# Mutating a nanobody against an ArsR/SmtB family metalloregulator

Target, a metalloregulator ArsR/SmtB family transcription factor: MAAKQKSFNMERFFQALGDNTRLRLLNLMGDQELCVCYFVEILGQSQPKISRHLAYLRNAGIVTARRDGKWMHYRIVMPPNEGAAQVLQQMLQWFKEEKTMQADRAKLTKACCMPEKFGTLQGVPLPTPVNSFPILASR

Starting nanobody, numbered sequentially rather than by an antibody scheme: EVQLVESGGGQVETGGSLRLSCQASGSVSDIKAIAWFRQRPGKEREFVATILFDDDSITYGSSVKGRFTISRDNAKSTVYLQMNSLKPEDTAVYYCYAPTLWSLSWGQGTQVTVSS

In silico complex, binder last:
């Protein structure tokens, strides 16, 4: 009842984007939902560090978490502010030109297609497509 | 952008065989692999088989190894799943999956039903 809607915090939004690890997390999520295990495997950083960055993104309203038993899944959510949503969509398009972002996406593709070669990913749920940005999906 | 269409599903008796096809169209040069997954009733999708396009290396899920064979035609836009010695537990919707660098492409699925 109280505080059903929160005002969008522009400063927190841009602060959340000002970190290389958080940009790589957003690049890996793209239009899909991922278990935190994929971020750890692909970025090679500790799970506590990855989780702290994901919490920062969640508190900024850019990602949401879903618990599935022992697994936590994350996906990008459209910010309620239209300008912020457009910035995020354009940023994800920009990532397609960046070599580091391309390399991260290539590792994700391999992990999804070859689960036996990644012992730490055995039994982990596959990434699932989500429609985080439906307006741009057909372009 | 890649579109995938599965075909070849149907109903067979235990011990029978079926051959599934996955036809890729659109930006097929962007495809790095085609994989088959299946979803049994009430279960999550599970891995069946993968073929990599760069060297044609192949991987099978443990539940189907020795019974299923994945292959690719000379045109390299169609991938097949030959399913032999079928069992009732192979009953599922079979999906082909082709990730590109920036997107996920799933087919709509083809039903395979194996009766006792």
């Amino acid at each position: 009842m109280a505080a059903k809607q929160k005002s969008f915090n522009m400063e927190r939004f841009f602060q959340a984007l000002g970190d290389n690890t958080r940009l790589r997390l957003l690049n890996l999520m793209g239009d899909q939902e991922l278990c935190v295990c994929y971020f750890v495997e692909i970025l090679g950083q500790s799970q506590p560090k990855i989780s702290r960055h994901l919490a920062y993104l969640r508190n900024a309203g850019i990602v949401t978490a879903r618990r599935d038993g022992k697994w936590m899944h994350y996906r990008i959510v459209m910010p309620p502010n239209e300008g912020a949503a457009q910035v995020l969509q354009q940023m994800l398009q920009w990532f397609k030109e960046e070599k580091t972002m391309q390399a991260d996406r290539a590792k994700l593709t391999k992990a999804c297609c070859m689960p036996e070669k990644f012992g730490t990913l055995q039994g982990v749920p596959l990434p699932t497509p989500v429609n985080s940005f439906p307006i741009l999906a057909s372009r | 952008e890649v579109q995938l269409v599965e075909s070849g599903g149907g109903q067979v008796e235990t011990g029978g065989s079926l051959r599934l096809s996955c036809q890729a169209s659109g930006s097929v040069s962007d495809i790095k692999a085609i994989a088959w997954f299946r979803q049994r009733p009430g279960k999550e999708r599970e891995f069946v088989a993968t073929i990599l396009f760069d060297d044609d290396s192949i991987t099978y899920g443990s539940s189907v190894k020795g019974r299923f064979t994945i292959s690719r035609d000379n045109a390299k836009s169609t991938v097949y799943l030959q399913m032999n010695s079928l069992k009732p537990e192979d009953t599922a919707v079979y999906y082909c999956y082709a990730p590109t660098l920036w997107s996920l492409s799933w087919g709509q699925g083809t039903q395979v039903t194996v009766s006792s």

All structures and binding effects described here are computed predictions, not measurements.

## CDR1 and CDR2

Q: The starting nanobody is the initial template. Its Ala33 and Thr50 both touch target Cys113, and Thr50 hydrogen-bonds to that residue's backbone. Do A33H and T50N together weaken the interaction?

A: Yes, the predicted interaction weakens. His33 meets target Thr109 instead, while Asn50 stays against Cys113 without the hydrogen bond. Either change could be responsible, and neither is kept.

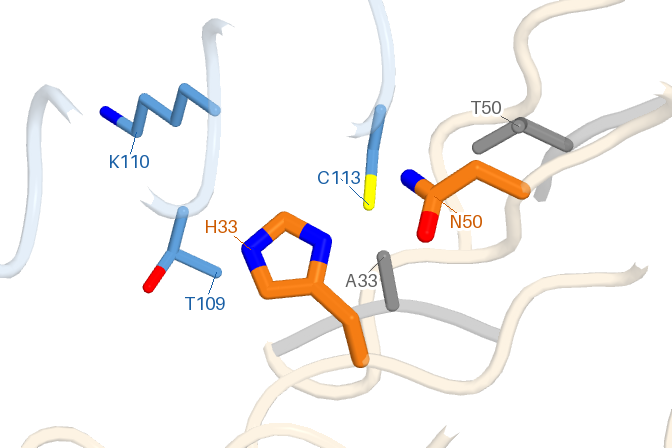
A33H and T50N, with old side chains in gray, new ones in orange, and target Thr109, Lys110 and Cys113 in blue. Dashes in these pictures mark polar contacts in a single prediction; the discussion ignores those that don't recur across predictions.

## CDR3 and the target helices

Q: Binder Tyr97 rests on target Cys112 and Cys113, and binder Trp102 on target Lys96, Met101, Gln102 and Arg105. Do Y97K and W102D improve complementarity?

A: No, predicted binding is far worse, and the mutant cannot be placed reliably. Replacing broad aromatic rings with charged groups probably removes important packing.

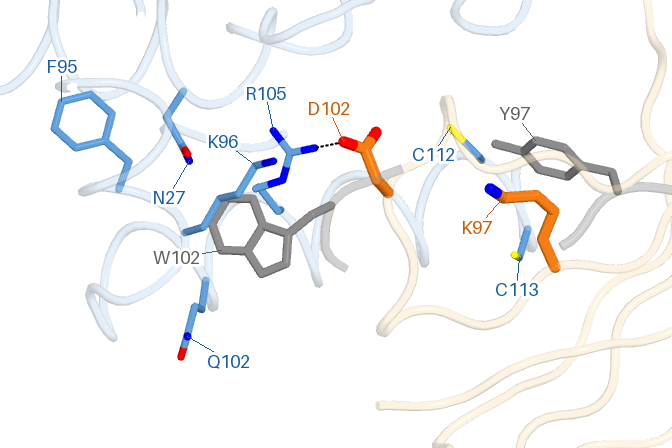
Y97K and W102D, with target residues including Lys96, Gln102, Arg105, Cys112 and Cys113.

Q: The backbones of binder Thr100 and Leu101 hydrogen-bond to target Thr109 and Arg105, respectively. Leu101 also lies against target Gln102, Arg105 and Ala106. Would a mutant with T100D and L101Y lose grip?

A: Yes, its grip is expected to loosen. Its new contacts are uncertain, but the added charge or the larger ring may shift the loop's backbone away from its partners.

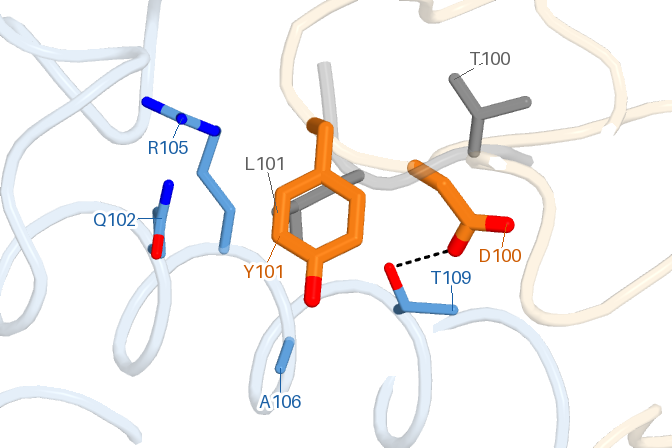
T100D and L101Y beside target Gln102, Arg105, Ala106 and Thr109.

Q: Binder Leu52, in CDR2, touches target Met114, while binder Thr100 makes its backbone bond to target Thr109. Is a mutant with L52V and T100R stronger or weaker than the template?

A: Much weaker, by prediction, with no dependable binding geometry. Valine may fall short of Met114, or the long, charged arginine may disturb CDR3.

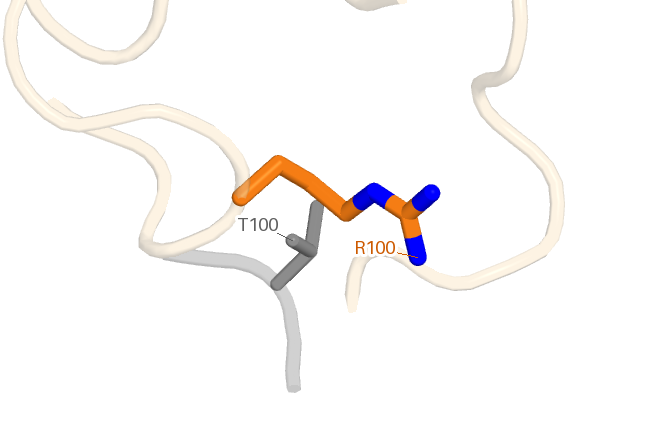
T100R, with the mutant laid onto the template's pose.

Q: Binder Ile58, in CDR2, has no lasting target contact, and binder Leu104, in CDR3, touches target Gln32 and Pro129. Do I58K and L104F weaken the interaction?

A: No, the modelled interaction is essentially unaffected, and the template stays. Lys58 also finds no steady partner, and Phe104 keeps leucine's neighbours, suggesting there is room for a ring.

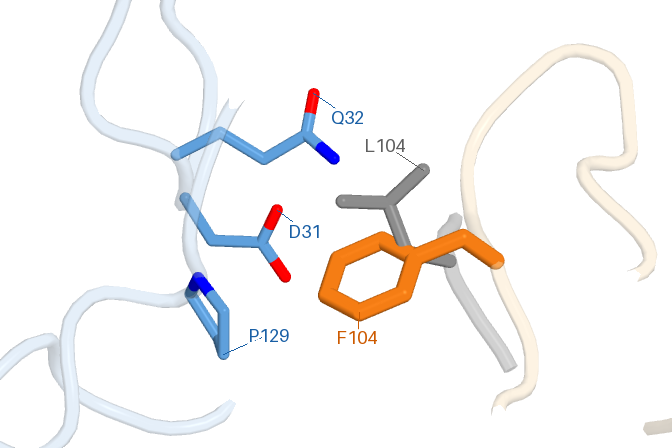
L104F near target Asp31, Gln32 and Pro129.

Q: Binder Leu101 sits against target Gln102, Arg105 and Ala106, and binder Leu104 against target Gln32 and Pro129. Do L101I and L104M improve complementarity?

A: No, predicted binding worsens, and no clear arrangement emerges. Both mutations preserve hydrophobicity, so shape may be the issue: isoleucine branches closer to the backbone, and methionine is more flexible.

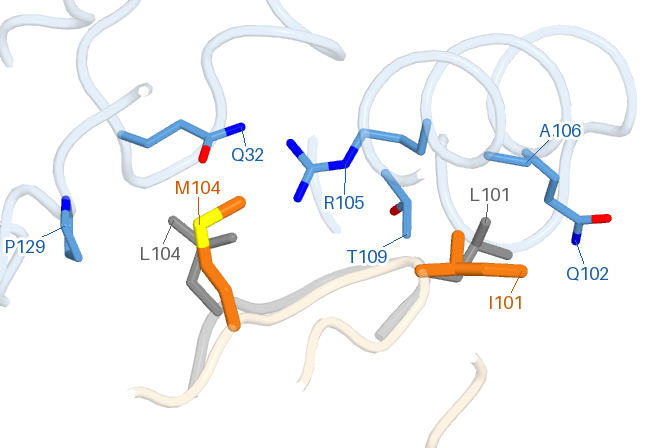
L101I and L104M, with target residues including Gln32, Gln102, Arg105, Ala106 and Pro129.

Q: L101G alone removes the binder side chain that meets target Gln102, Arg105 and Ala106. Would this mutant lose grip?

A: Yes, its computed grip loosens, and its placement is uncertain. Glycine can still form backbone hydrogen bonds, so leucine probably contributes through packing or by restraining the loop.

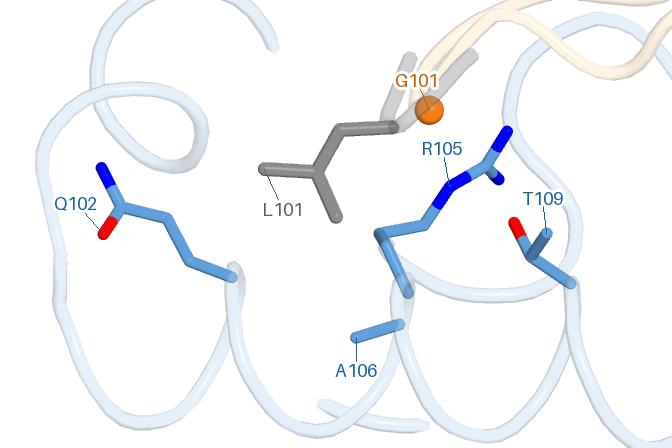
L101G beside target Gln102, Arg105, Ala106 and Thr109.

## The CDR2 and CDR3 contact patches

Q: Binder Thr59, in CDR2, only grazes target Glu116, and binder Leu104 touches target Gln32 and Pro129. Is a mutant with T59N and L104Y stronger or weaker than the template?

A: Stronger, by prediction, and it becomes the template. Asn59 reaches target Met114, while Tyr104 retains Gln32 and Pro129. Elsewhere, binder Ala33 loses contact with target Cys113, and binder Thr50 loses its hydrogen bond. The Met114 contact or tyrosine's larger surface may outweigh those losses, but their contributions cannot be separated.

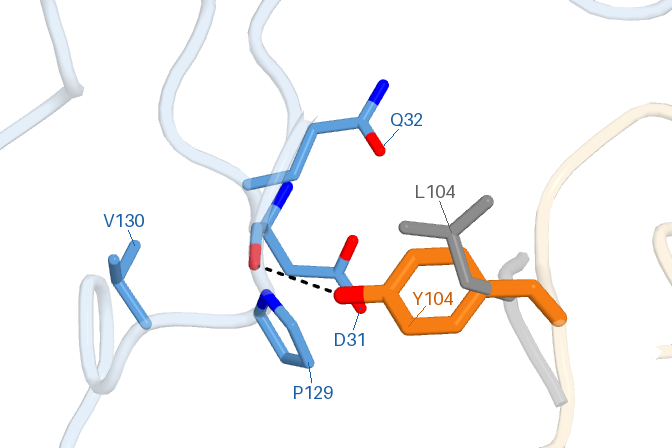
L104Y near target Asp31, Gln32, Pro129 and Val130.

Q: In this template, binder Thr50 still touches target Cys113, while Ser57, also in CDR2, has no regular partner. Do T50N and S57T weaken the interaction?

A: Yes, the predicted interaction weakens greatly, leaving no reliable pose. Both mutants containing T50N have fared worse. Here the hydrogen bond is already absent, so threonine's compact shape may matter in itself, although S57T could contribute.

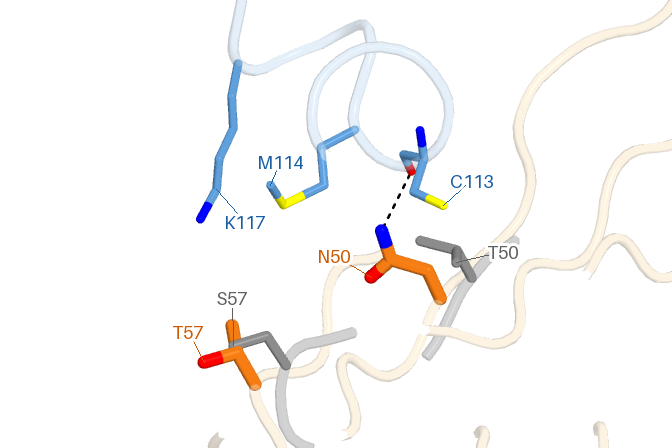
T50N and S57T with target Cys113, Met114 and Lys117.

Q: Binder Trp102 now spreads across target Phe95, Lys96, Met101, Gln102 and Arg105. Does W102Q improve complementarity?

A: No, computed binding worsens sharply, and this single mutation isolates the tryptophan's importance. The new contacts are unresolved, but glutamine probably cannot replace a large ring lying on hydrophobic residues and the aliphatic stems of lysine and arginine.

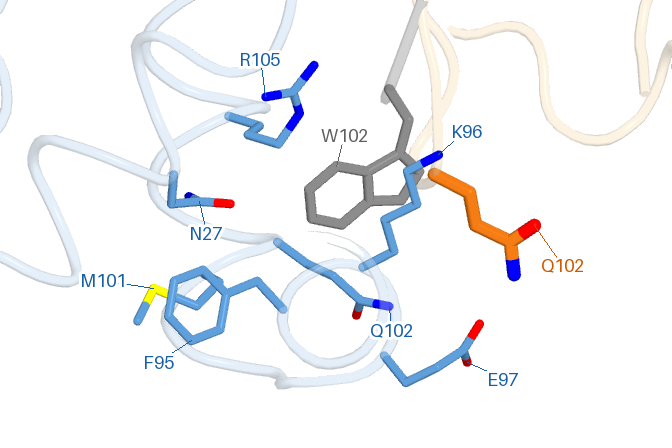
W102Q among target residues including Phe95, Lys96, Met101, Gln102 and Arg105.

Q: Binder Ser103, in CDR3, just brushes target Arg105. Would the S103Q mutant lose grip?

A: Yes, its grip is predicted to loosen. Gln103 makes no consistent target contact, and so small a change in contacts does not explain the result.

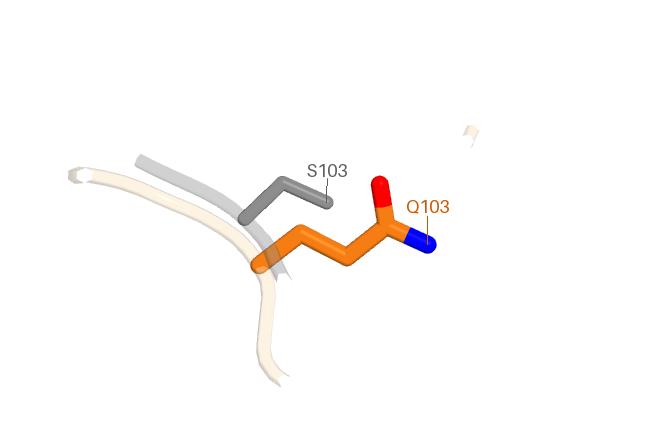
S103Q, with no target residue close enough to be drawn.

Q: Binder Pro99, in CDR3, rests on target Thr109 and Cys113. Binder Leu101 touches target Gln102, Arg105 and Ala106, with a backbone bond to Arg105. Is a mutant with P99E and L101F stronger or weaker than the template?

A: Far weaker in the prediction, with no trustworthy placement. Glutamate may bring a charge into a close-packed spot, and phenylalanine may fit the helix less well than leucine.

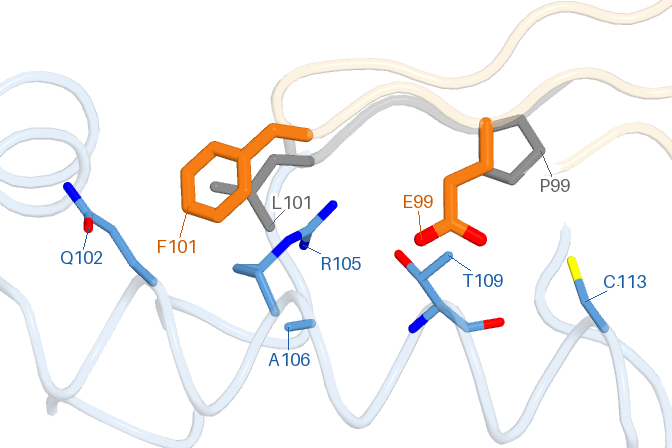
P99E and L101F laid onto the template's pose, with target Gln102, Arg105, Ala106, Thr109 and Cys113.

## Around target Cys113 and Met114

Q: Binder Asn59 lies against target Met114. Does N59H weaken the interaction?

A: No, the modelled interaction tightens, and N59H joins the template. His59 keeps the Met114 contact, and binder Tyr104 gains a hydrogen bond to the backbone of target Thr128. The imidazole ring may offer methionine a better packing surface than an amide does.

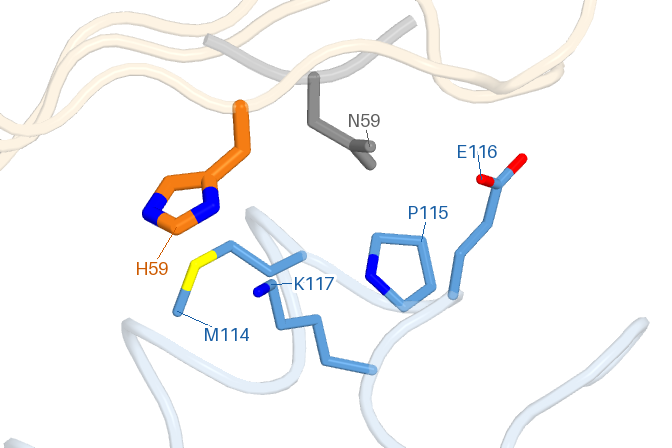
N59H beside target Met114, Pro115, Glu116 and Lys117.

Q: Binder Leu52 touches target Met114, and binder Pro99 touches target Thr109 and Cys113. Do L52F and P99G improve complementarity?

A: Yes, predicted binding improves, and both mutations enter the template. Phe52 spans target Lys110, Cys113 and Met114, while Gly99 only skims proline's former partners. Binder Thr50 regains its bond to the Cys113 backbone, and framework Phe37 reaches target Pro115. Binder Tyr104 gains target Leu108 but gives up Pro129 and the Thr128 bond. The ring may add packing while glycine lets the interface resettle, though neither mutation is tested alone.

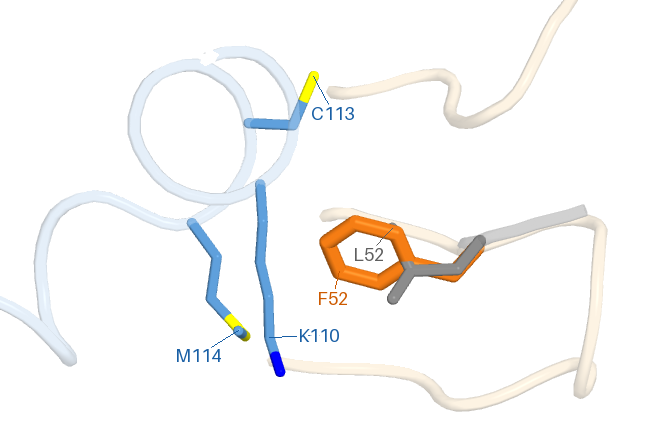
L52F with target Lys110, Cys113 and Met114.

Q: Binder Thr50 now touches target Cys113 and Met114 and hydrogen-bonds to the Cys113 backbone. Would the T50R mutant lose grip?

A: Yes, its expected grip loosens greatly, and no convincing pose remains. Arginine is probably too long for this site, consistent with a preference for compact threonine.

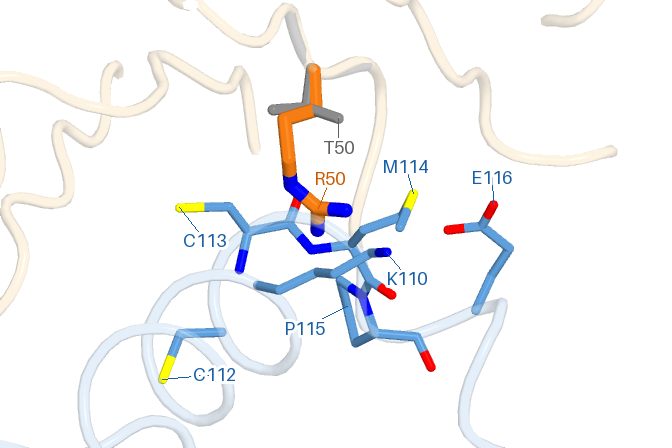
T50R laid onto the template's pose, with target residues including Cys112, Cys113 and Met114.

Q: Binder Phe52 covers target Lys110, Cys113 and Met114. Binder Leu101 touches target Arg105 and Ala106 and keeps its backbone bond to Arg105. Is a mutant with F52S and L101Y stronger or weaker than the template?

A: Much weaker, as computed, with its contacts undetermined. Serine probably forfeits the ring's packing, and tyrosine may fit poorly in leucine's place. The template is retained.

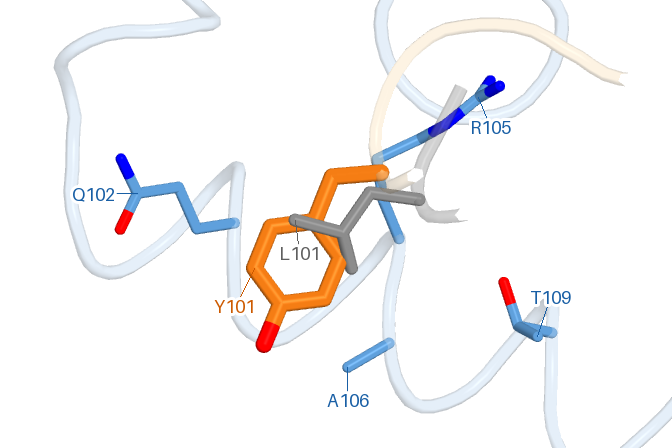
L101Y beside target Gln102, Arg105, Ala106 and Thr109.

## The whole interface

The best design carries L52F, T59H, P99G and L104Y. It is predicted to bind far better than the starting nanobody, with a confidently modelled interface.

Final sequence: EVQLVESGGGQVETGGSLRLSCQASGSVSDIKAIAWFRQRPGKEREFVATIFFDDDSIHYGSSVKGRFTISRDNAKSTVYLQMNSLKPEDTAVYYCYAGTLWSYSWGQGTQVTVSS

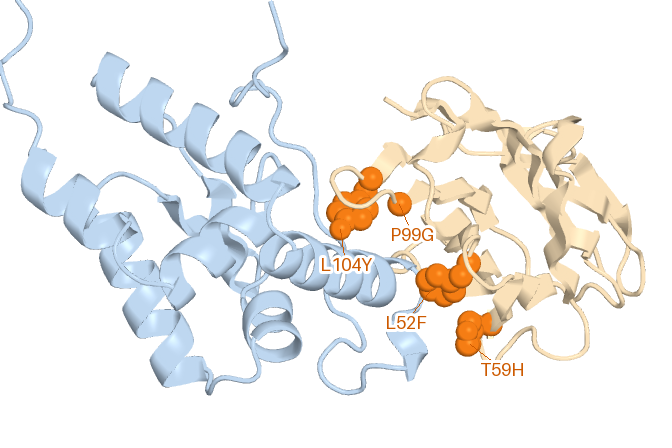
The final complex, with the target in pale blue, the binder in pale orange and side chains that differ from the start as orange spheres.

The predictions favor a CDR3 held along the target helix by backbone hydrogen bonds, from binder Thr100 to target Thr109 and from binder Leu101 and Trp102 to target Arg105. Single mutations support leucine at 101, tryptophan at 102 and small serine at 103. Binder Tyr97 covers target Cys112 and Cys113. Position 104 accommodates a ring, and in the final model its tyrosine touches target Gln32, Leu108 and Thr109 and hydrogen-bonds to Thr109.

Around target Cys113 and Met114, the predictions favor compact Ala33 and Thr50 in the binder, alongside the rings of Phe52 and His59. Phe52 is supported only together with Gly99. Framework Phe37, Phe47 and Trp106 extend the aromatic surface toward target Pro115 and Leu126.

The predictions argue against arginine at 50 and against replacing Leu101 or Trp102. Smaller side chains at 52 and charges at 97, 99 or 100 also look unfavorable, though that evidence comes only from paired mutations.